User: A tyrosine sits on a strand of my target, a metallophosphoesterase from Oceanospirillales, right where an 80-residue minibinder docks.

The target sequence is MPRASYEGYDIIGDLHGHADALKQLLDRLGYQHRQGRYQHPERQVIFLGDFIDRGPQQLEVLRIVQDMVLAGSAQAVMGNHELNALGWFFADDQGQPLRPHTDKNRQQHQAFLEEVGEGSAQHREWIEWFLTITGKLIQPWQNPA

The starting binder is MPYLTFFSNGGFKVAEVELENGITVEIYKIDDNLYRFRVTDSDTGEVLDFTVYLSTDNDPEKLAVVFEIAVEVAEERRRR

In silico complex, binder last:
């Protein structure tokens, strides 16, 4: 269960697929990697989203963040890049993507689409996970989904 | 060395905002990409410290998001 209070928080933003940098930062902040997840006995991370687009290790960033959220070591909010990924993936009732698939929008998003495999089951699974991320952070004891 | 030692050397206070509800937010720039937000609640006497790392330095939109998060955390603690 997440703790009711922490001694402090580590707010980390704009990861954009840089998992090696994330791991080095977590190590410097005193998080220990135990049994597949980072945790700190007294502190919690708050991730600001923008996990995807640009860098070379986007799925690894997402797995680290998701594992920490599930373990109660972190909370996460959606960034503009995750919101745009939802718009790319979903269509309106006339079949038009909520975010148009223009050349500009594809170029901005292409690195994620290539890494995840556009249209794959893994793509859908990460989209579904983005939908679970609340815009409000203070639900440390419960994830109603 | 404690993992919070980034903040032991201070940095520069770049802002202080006192809200109507008795919450005060102090913002310090510690180094490139690194800030400290110190949030004081006059009702409970609680002081919360936030380490803030933003890979895009001096991003006012992200700092505004951090500010809202810091206030939200303090308000949630007040409701306990």
């Amino acid at each position: 269960m997440p703790r009711a209070s922490y001694e402090g928080y580590d707010i980390i933003g704009d990861l954009h697929g840089h998992a090696d940098a994330l791991k080095q930062l977590l190590d410097r902040l005193g998080y220990q990697h135990r049994q597949g997840r980072y945790q700190h006995p007294e502190r919690q991370v708050i991730f600001l989203g923008d996990f995807i687009d640009r860098g070379p290790q986007q799925l690894e960033v997402l797995r680290i963040v998701q594992d920490m959220v599930l373990a109660g070591s972190a909370q996460a909010v959606m960034g503009n890049h995750e919101l745009n990924a939802l718009g790319w993936f979903f269509a309106d009732d006339q079949g038009q993507p909520l975010r148009p698939h223009t050349d500009k929008n594809r170029q901005q998003h292409q690195a994620f689409l290539e890494e995840v495999g556009e249209g794959s089951a893994q793509h859908r699974e990460w989209i579904e996970w983005f939908l679970t991320i609340t815009g409000k952070l203070i639900q440390p004891w419960q994830n109603p989904a | 060395m404690p993992y919070l030692t980034f903040f032991s050397n201070g940095g520069f206070k770049v802002a202080e905002v006192e809200l109507e509800n008795g919450i005060t937010v102090e913002i310090y720039k510690i180094d490139d990409n690194l800030y400290r937000f110190r949030v004081t609640d006059s009702d409970t006497g609680e002081v919360l410290d936030f380490t803030v790392y933003l890979s895009t330095d001096n991003d006012p939109e992200k700092l505004a998001v951090v500010f809202e998060i810091a206030v939200e955390v303090a308000e949630e603690r007040r409701r306990r």

How do they meet?

Model: That tyrosine is the target's Y9. The binder's fourth strand pairs with the target's backbone at Y9, I11 and G13. From the binder's helix, K62 forms salt bridges with target D14 and D50, and R77 hydrogen-bonds to the backbone of target Y6. All structures and outcomes here are computed predictions, with no laboratory measurement behind them.

User: The starting binder is our reference until something beats it. What does Y to E at its position 3 do?

Model: Predicted binding is essentially unchanged. Binder Y3 lies in a loop against target L29 and G30, whereas the glutamate finds no lasting partner. That contact appears dispensable.

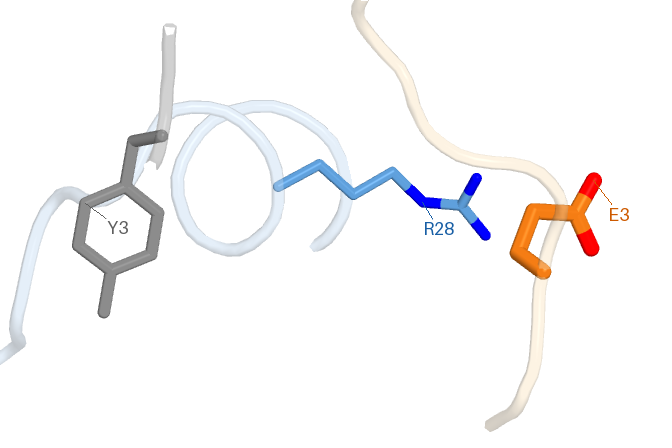
Y to E at position 3 near target R28, with the old binder laid onto the new pose, the old side chain gray, the new one orange and target residues blue. Dashes in these pictures mark polar contacts in a single prediction; the text counts only contacts that most of the models share.

User: How about V to M at position 65, E to W at 72, E to L at 76 and R to V at 80?

Model: The set ranks worse. Along the binder's helix, M65, W72 and L76 gain packing against target L48, L137 and P140 respectively, while V80 loses the arginine's faint touch on target A4 and S5. The added contacts do not explain the decline.

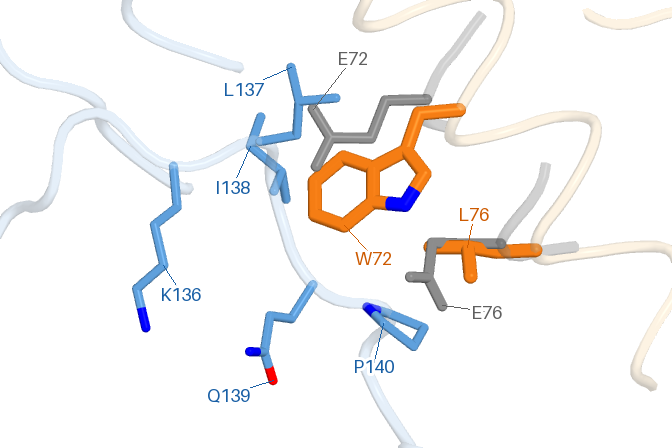
E to W at position 72 and E to L at 76, beside target L137, I138 and P140.

User: And D to F at position 49 with V to I at 66?

Model: Predicted affinity falls sharply, leaving no reliable docking arrangement. In the reference, binder D49 pairs with the backbone of target Y9, and V66 rests on target I11. Extra bulk may crowd either spot, but this round cannot separate them.

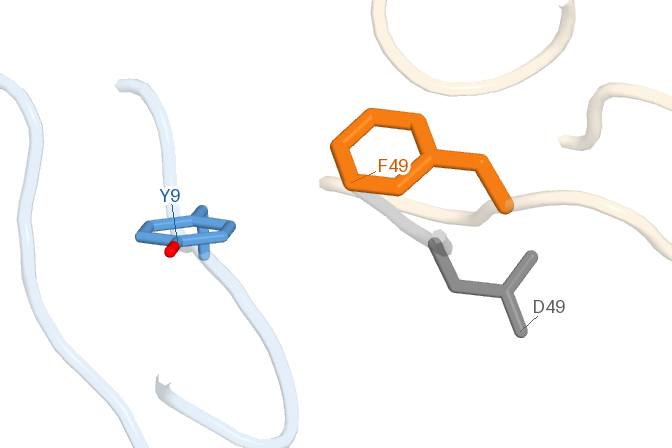
D to F at position 49, beside target Y9.

User: What happens with F to W at position 50 and Y to F at 53?

Model: That is a large predicted loss. Binder F50 covers target Y9 and I11, but W50 only grazes target R43. F53 lacks the tyrosine's backbone bonds to target I11 and G13 and its packing on L25. The binder shifts, with its V52 replacing T51 as backbone partner of target I11, so even conservative substitutions can upset the pairing.

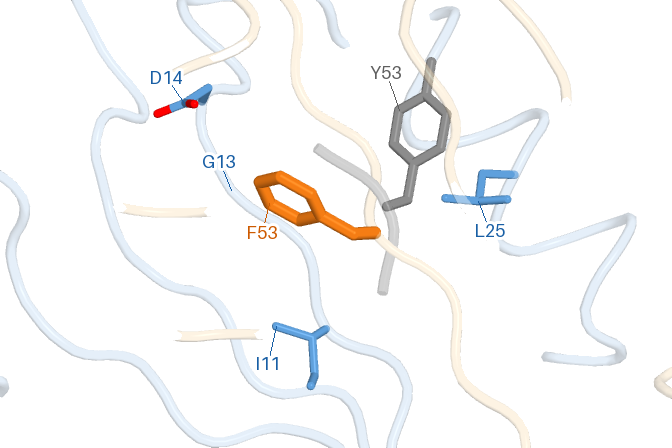
Y to F at position 53, with target I11, G13, D14 and L25.

User: Take Y to Q at position 3 with R to Y at 77.

Model: The predicted effect is neutral. Binder Q3 keeps just a trace of contact with target L29. Y77 trades the arginine's bond to the target's Y6 backbone for hydrogen bonds to E7 and Y9 and packing on E7 and P140, which may compensate.

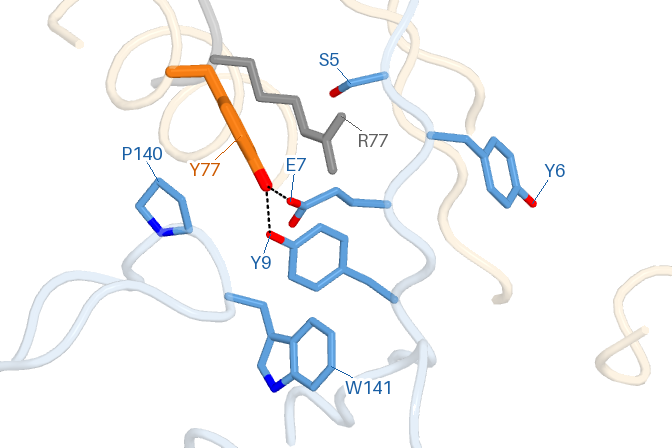
R to Y at position 77, among target Y6, E7, Y9 and P140.

User: What about D to P at position 49?

Model: It is predicted to strengthen binding, and becomes the reference. Binder P49 keeps the backbone bond to target Y9, which proline can accept through its carbonyl, and adds packing on G8. The ring may steady the strand, and removing a negative charge near target E7 may help. Binder Y3 loses its contacts along the way.

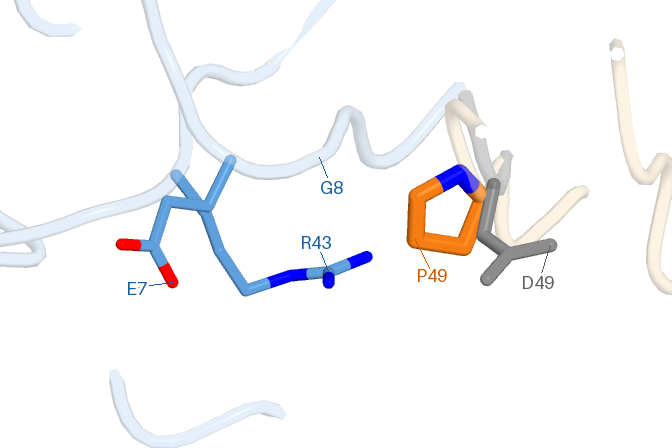
D to P at position 49, near target E7, G8 and R43.

User: How does V to Y at position 52 fare with Y to Q at 53?

Model: It ranks far worse, and the binder cannot be placed with confidence. Binder V52 normally touches target I11, while Y53 pairs with the strand and leans on target L25. Crowding at 52 or lost hydrophobic surface at 53 could be responsible.

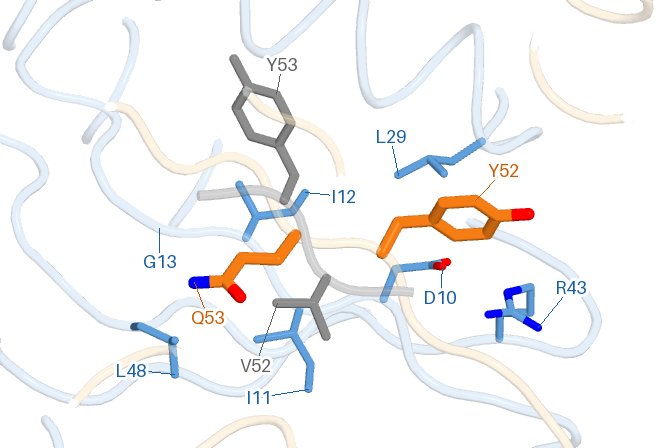
V to Y at position 52 and Y to Q at 53, near target I11, G13 and L29.

User: And K to Y at position 62?

Model: The predicted effect is strongly negative, with no dependable pose. Binder K62 bridges target D14 and D50, and tyrosine has no positive charge to offer them. Since this substitution stands alone, it points directly to the lysine's importance.

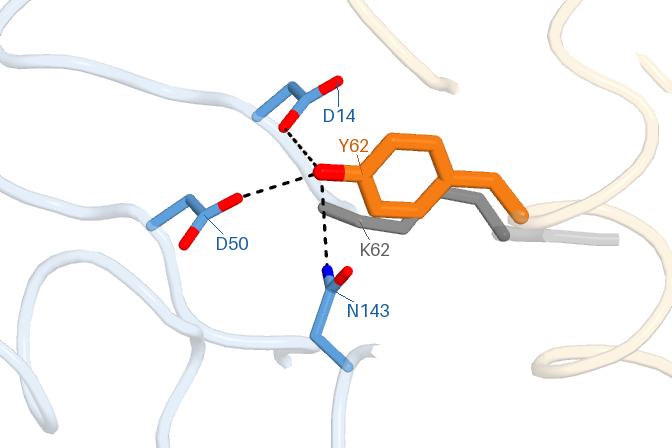
K to Y at position 62, with target D14 and D50.

User: Suppose we combine F to L at position 7, F to M at 50, L to M at 54 and K to M at 62.

Model: Predicted affinity drops steeply, and docking becomes uncertain. In the reference, binder F7 touches target L29, F50 covers Y9 and I11, and L54 brushes G13 and L48. Methionine at 62 resembles lysine in shape but cannot form its salt bridges, a plausible cause, though the other substitutions may contribute.

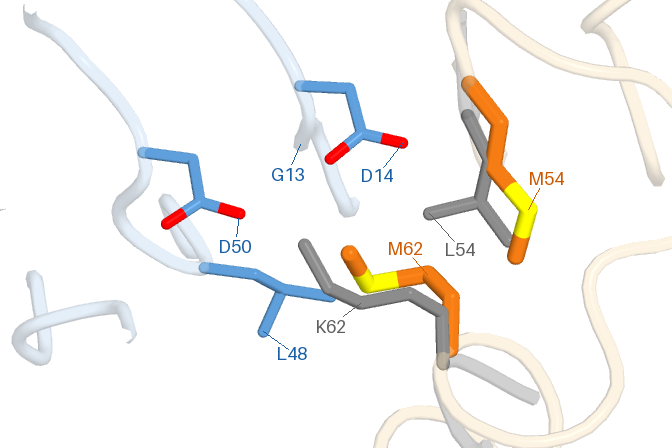
K to M at position 62 and L to M at 54, near target G13, D14, L48 and D50.

User: What of V to S at position 66 with R to Q at 80?

Model: The pair gives a predicted gain, and both enter the reference. Binder S66 still sits against target I11, and Q80 skims target A4 as the arginine does. Elsewhere, binder F6 meets target L29, P49 meets E7, and T51 hydrogen-bonds to D10. A smaller residue at 66 might let the helix settle, but neither substitution is tested alone.

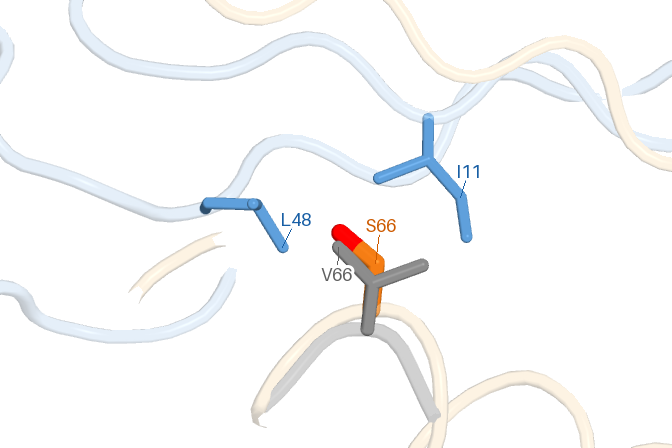
V to S at position 66, beside target I11 and L48.

User: What does R to Q at position 77 do?

Model: It is predicted to weaken binding greatly, and no trustworthy pose emerges. Binder R77 lies against target S5 and bonds to the Y6 backbone. Glutamine may be too short to hold this end. Charge alone seems an unlikely explanation, since tyrosine is tolerated in the earlier pair.

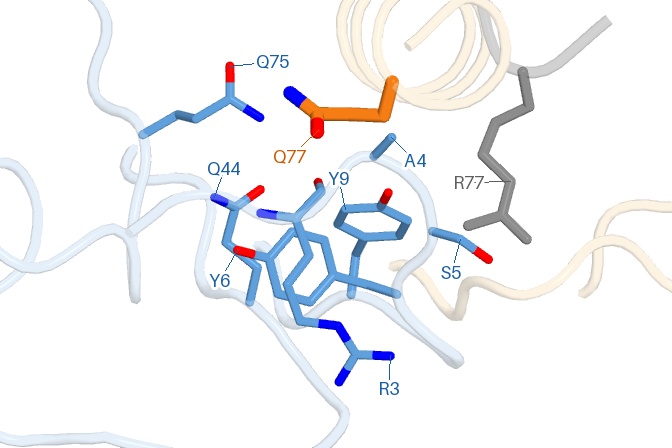
R to Q at position 77 near target S5, Y6 and Y9, with the variant laid onto the earlier design's pose.

User: And K to Q at position 62 with R to K at 77?

Model: This ranks far below the reference. Binder K77 retains the bond to target Y6 and adds a hydrogen bond to S5, but Q62 rests on target G13 and L48 without the salt bridges. The strand slips, pairing binder T51 with target E7 and binder Y53 with target Y9. Those salt bridges may help fix its alignment.

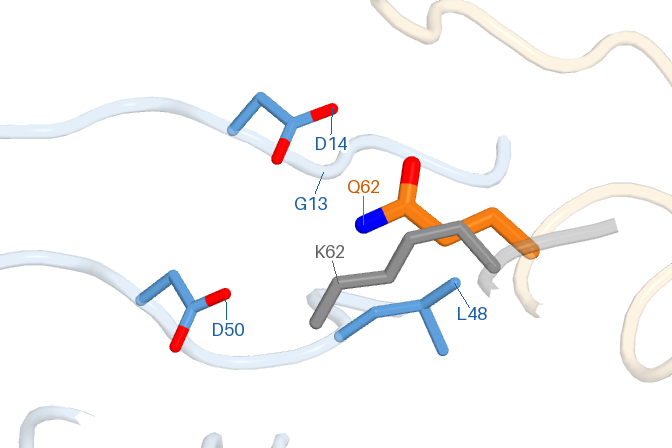
K to Q at position 62, with target G13, D14, L48 and D50.

User: How about N to S at position 58?

Model: The ranking holds level. Neither residue in this binder loop engages the target consistently. Binder T51 loses its hydrogen bond to target D10 at no evident cost.

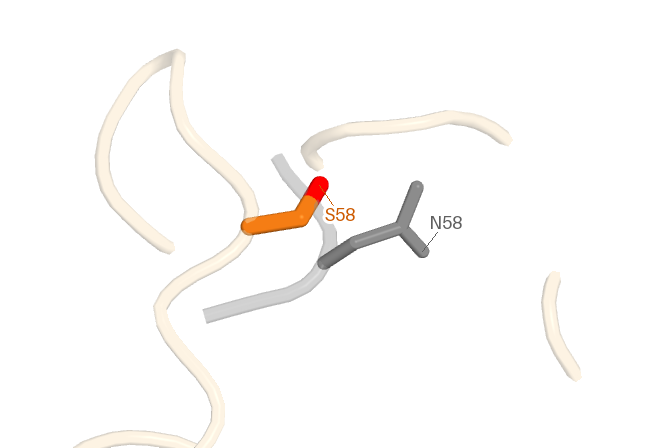
N to S at position 58, with no target residue close enough to draw.

User: Take L to I at the binder's position 48.

Model: Predicted affinity stays about the same, so it is not kept. The leucine only brushes target Y6 and Y9, while isoleucine packs against Y9. Meanwhile, binder F6 lets go of target L29, and T51 of D10.

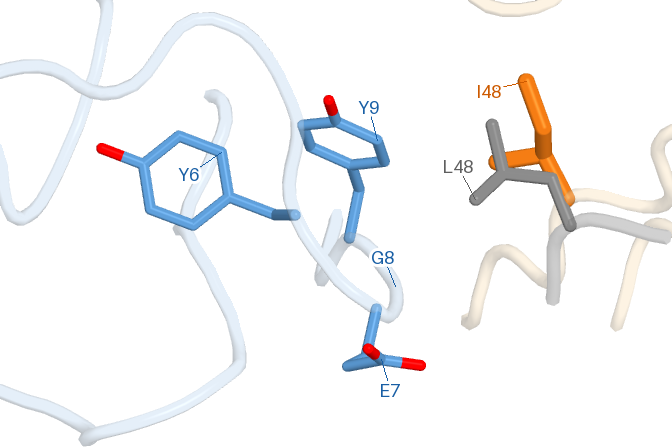
L to I at position 48, beside target Y6 and Y9.

User: What about F to Y at position 50?

Model: The predicted loss is large, with no convincing placement of the binder. Its F50 nestles against target Y9 and I11, and tyrosine adds only a hydroxyl. That spot probably has no room or partner for the polar group.

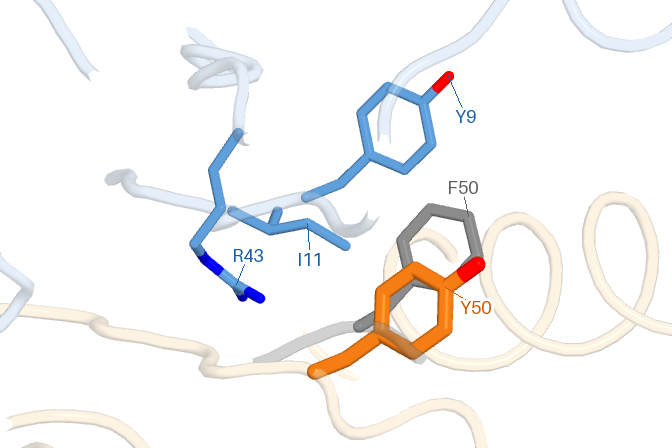
F to Y at position 50, with target Y9, I11 and R43.

User: Consider Y to I at position 3, F to Y at 6, L to I at 48 and L to R at 54.

Model: The predicted effect is negative. Binder I3 grazes target R28 and L29, and I48 again meets target Y9. Binder Y6 loses the phenylalanine's contact with target L29, and R54 loses the leucine's light touch on target G13 and L48. Isoleucine at 48 is neutral alone, so suspicion falls on the others.

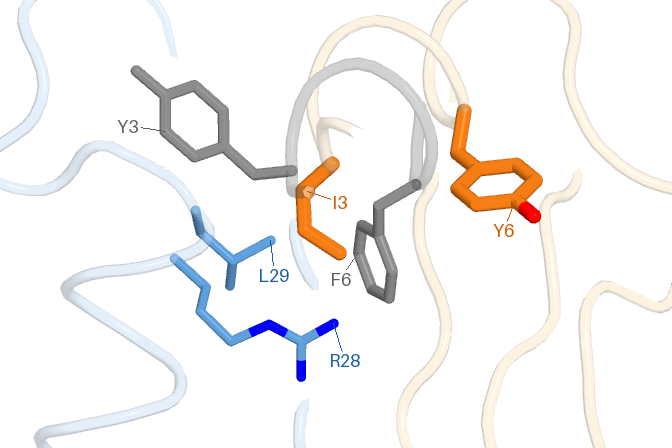
Y to I at position 3 and F to Y at 6, near target R28 and L29.

User: And F to Y at position 6, L to D at 48, E to R at 68 and R to I at 77?

Model: That ranks much worse, and the pose is unresolved. Isoleucine cannot make binder R77's side-chain bond to target Y6, which may be enough. The set also alters binder F6, on target L29, and puts a charge beside target Y9. Binder E68 has no regular contact to lose.

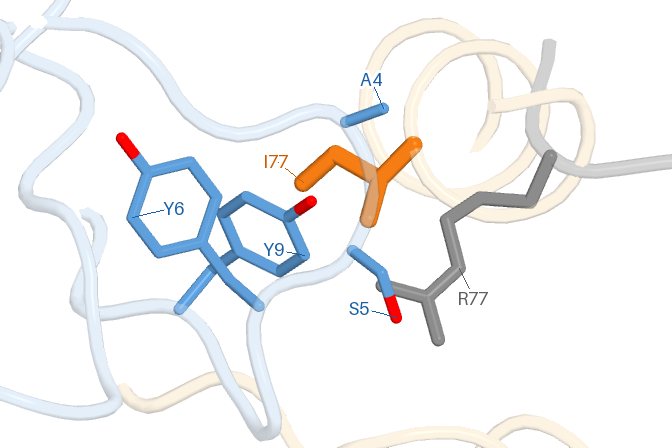
R to I at position 77 near target S5, Y6 and Y9, with the variant laid onto the earlier design's pose.

User: What happens with L to F at position 48 and E to R at 68?

Model: Predicted affinity falls a long way. Binder F48 packs against target Y9 more than leucine does, and R68, like the glutamate, stays clear of the target. Binder P49 loses target E7, while Y3 regains L29 and G30. These small changes leave so large a drop unexplained.

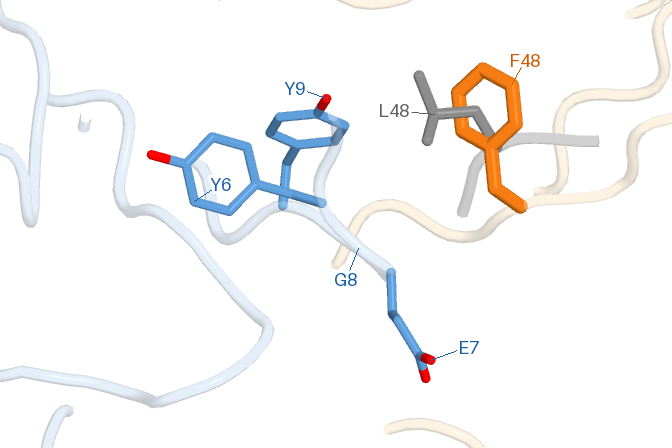
L to F at position 48, near target Y6, E7 and Y9.

User: How about L to I at position 48, Y to I at 53, S to E at 55 and A to Q at 64?

Model: Together they rank better and become the reference. Binder I53 keeps the backbone bonds to target I11 and G13, and now packs on L29 as well as L25. I48 meets target Y9, E55 stays against target D14 but loses serine's bond to its backbone, and Q64 makes no lasting contact. Isoleucine suits both strands and leucine-rich surfaces, making position 53 a plausible but unisolated contributor.

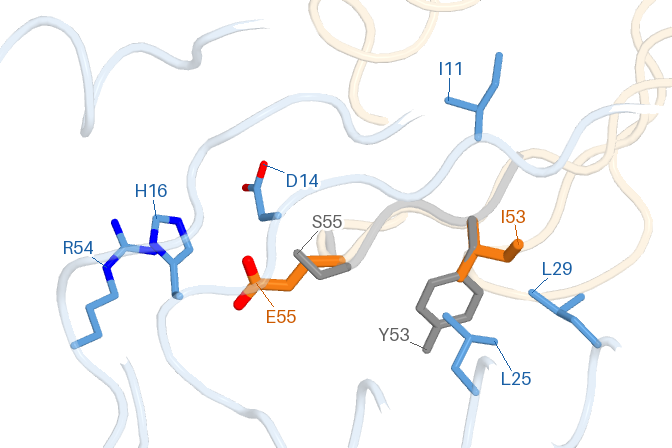
Y to I at position 53 and S to E at 55, with target I11, D14, L25 and L29.

User: Which design is best overall, and what does this target want?

Model: That last reference, which ranks far above the start and has a confidently predicted interface. It carries P49, S66, Q80, I48, I53, E55 and Q64.

Its sequence is MPYLTFFSNGGFKVAEVELENGITVEIYKIDDNLYRFRVTDSDTGEVIPFTVILETDNDPEKLQVSFEIAVEVAEERRRQ

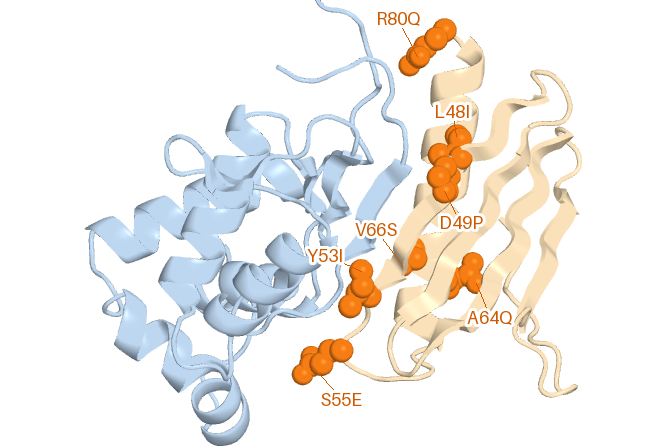
The final complex, with the target pale blue, the binder pale orange and side chains that differ from the start as orange spheres.

The predictions favor a binder strand whose positions 49, 51 and 53 pair with the backbone of target Y9, I11 and G13. They prefer proline to aspartate at 49 and phenylalanine at 50, over target Y9 and I11. Valine at 52 against target I11 and isoleucine at 53 against L25 and L29 complete the strand's hydrophobic contacts.

On the binder's helix, they favor lysine at 62 for target D14 and D50, and a far-reaching hydrogen-bond donor at 77: arginine, or possibly tyrosine. The best design also has a small serine at 66 against target I11, with I69 on target I46 and I138 and V73 on target Y9. Binder positions 3 and 58 look tolerant.

The predictions argue against removing the charge at 62, or using tyrosine at 50 or glutamine at 77. Bulky aromatics at 48, 49 and 52 are suspect, though they appear only in combinations. Extra contacts alone do not reliably raise predicted affinity, and both designs with a slipped strand pairing rank far worse.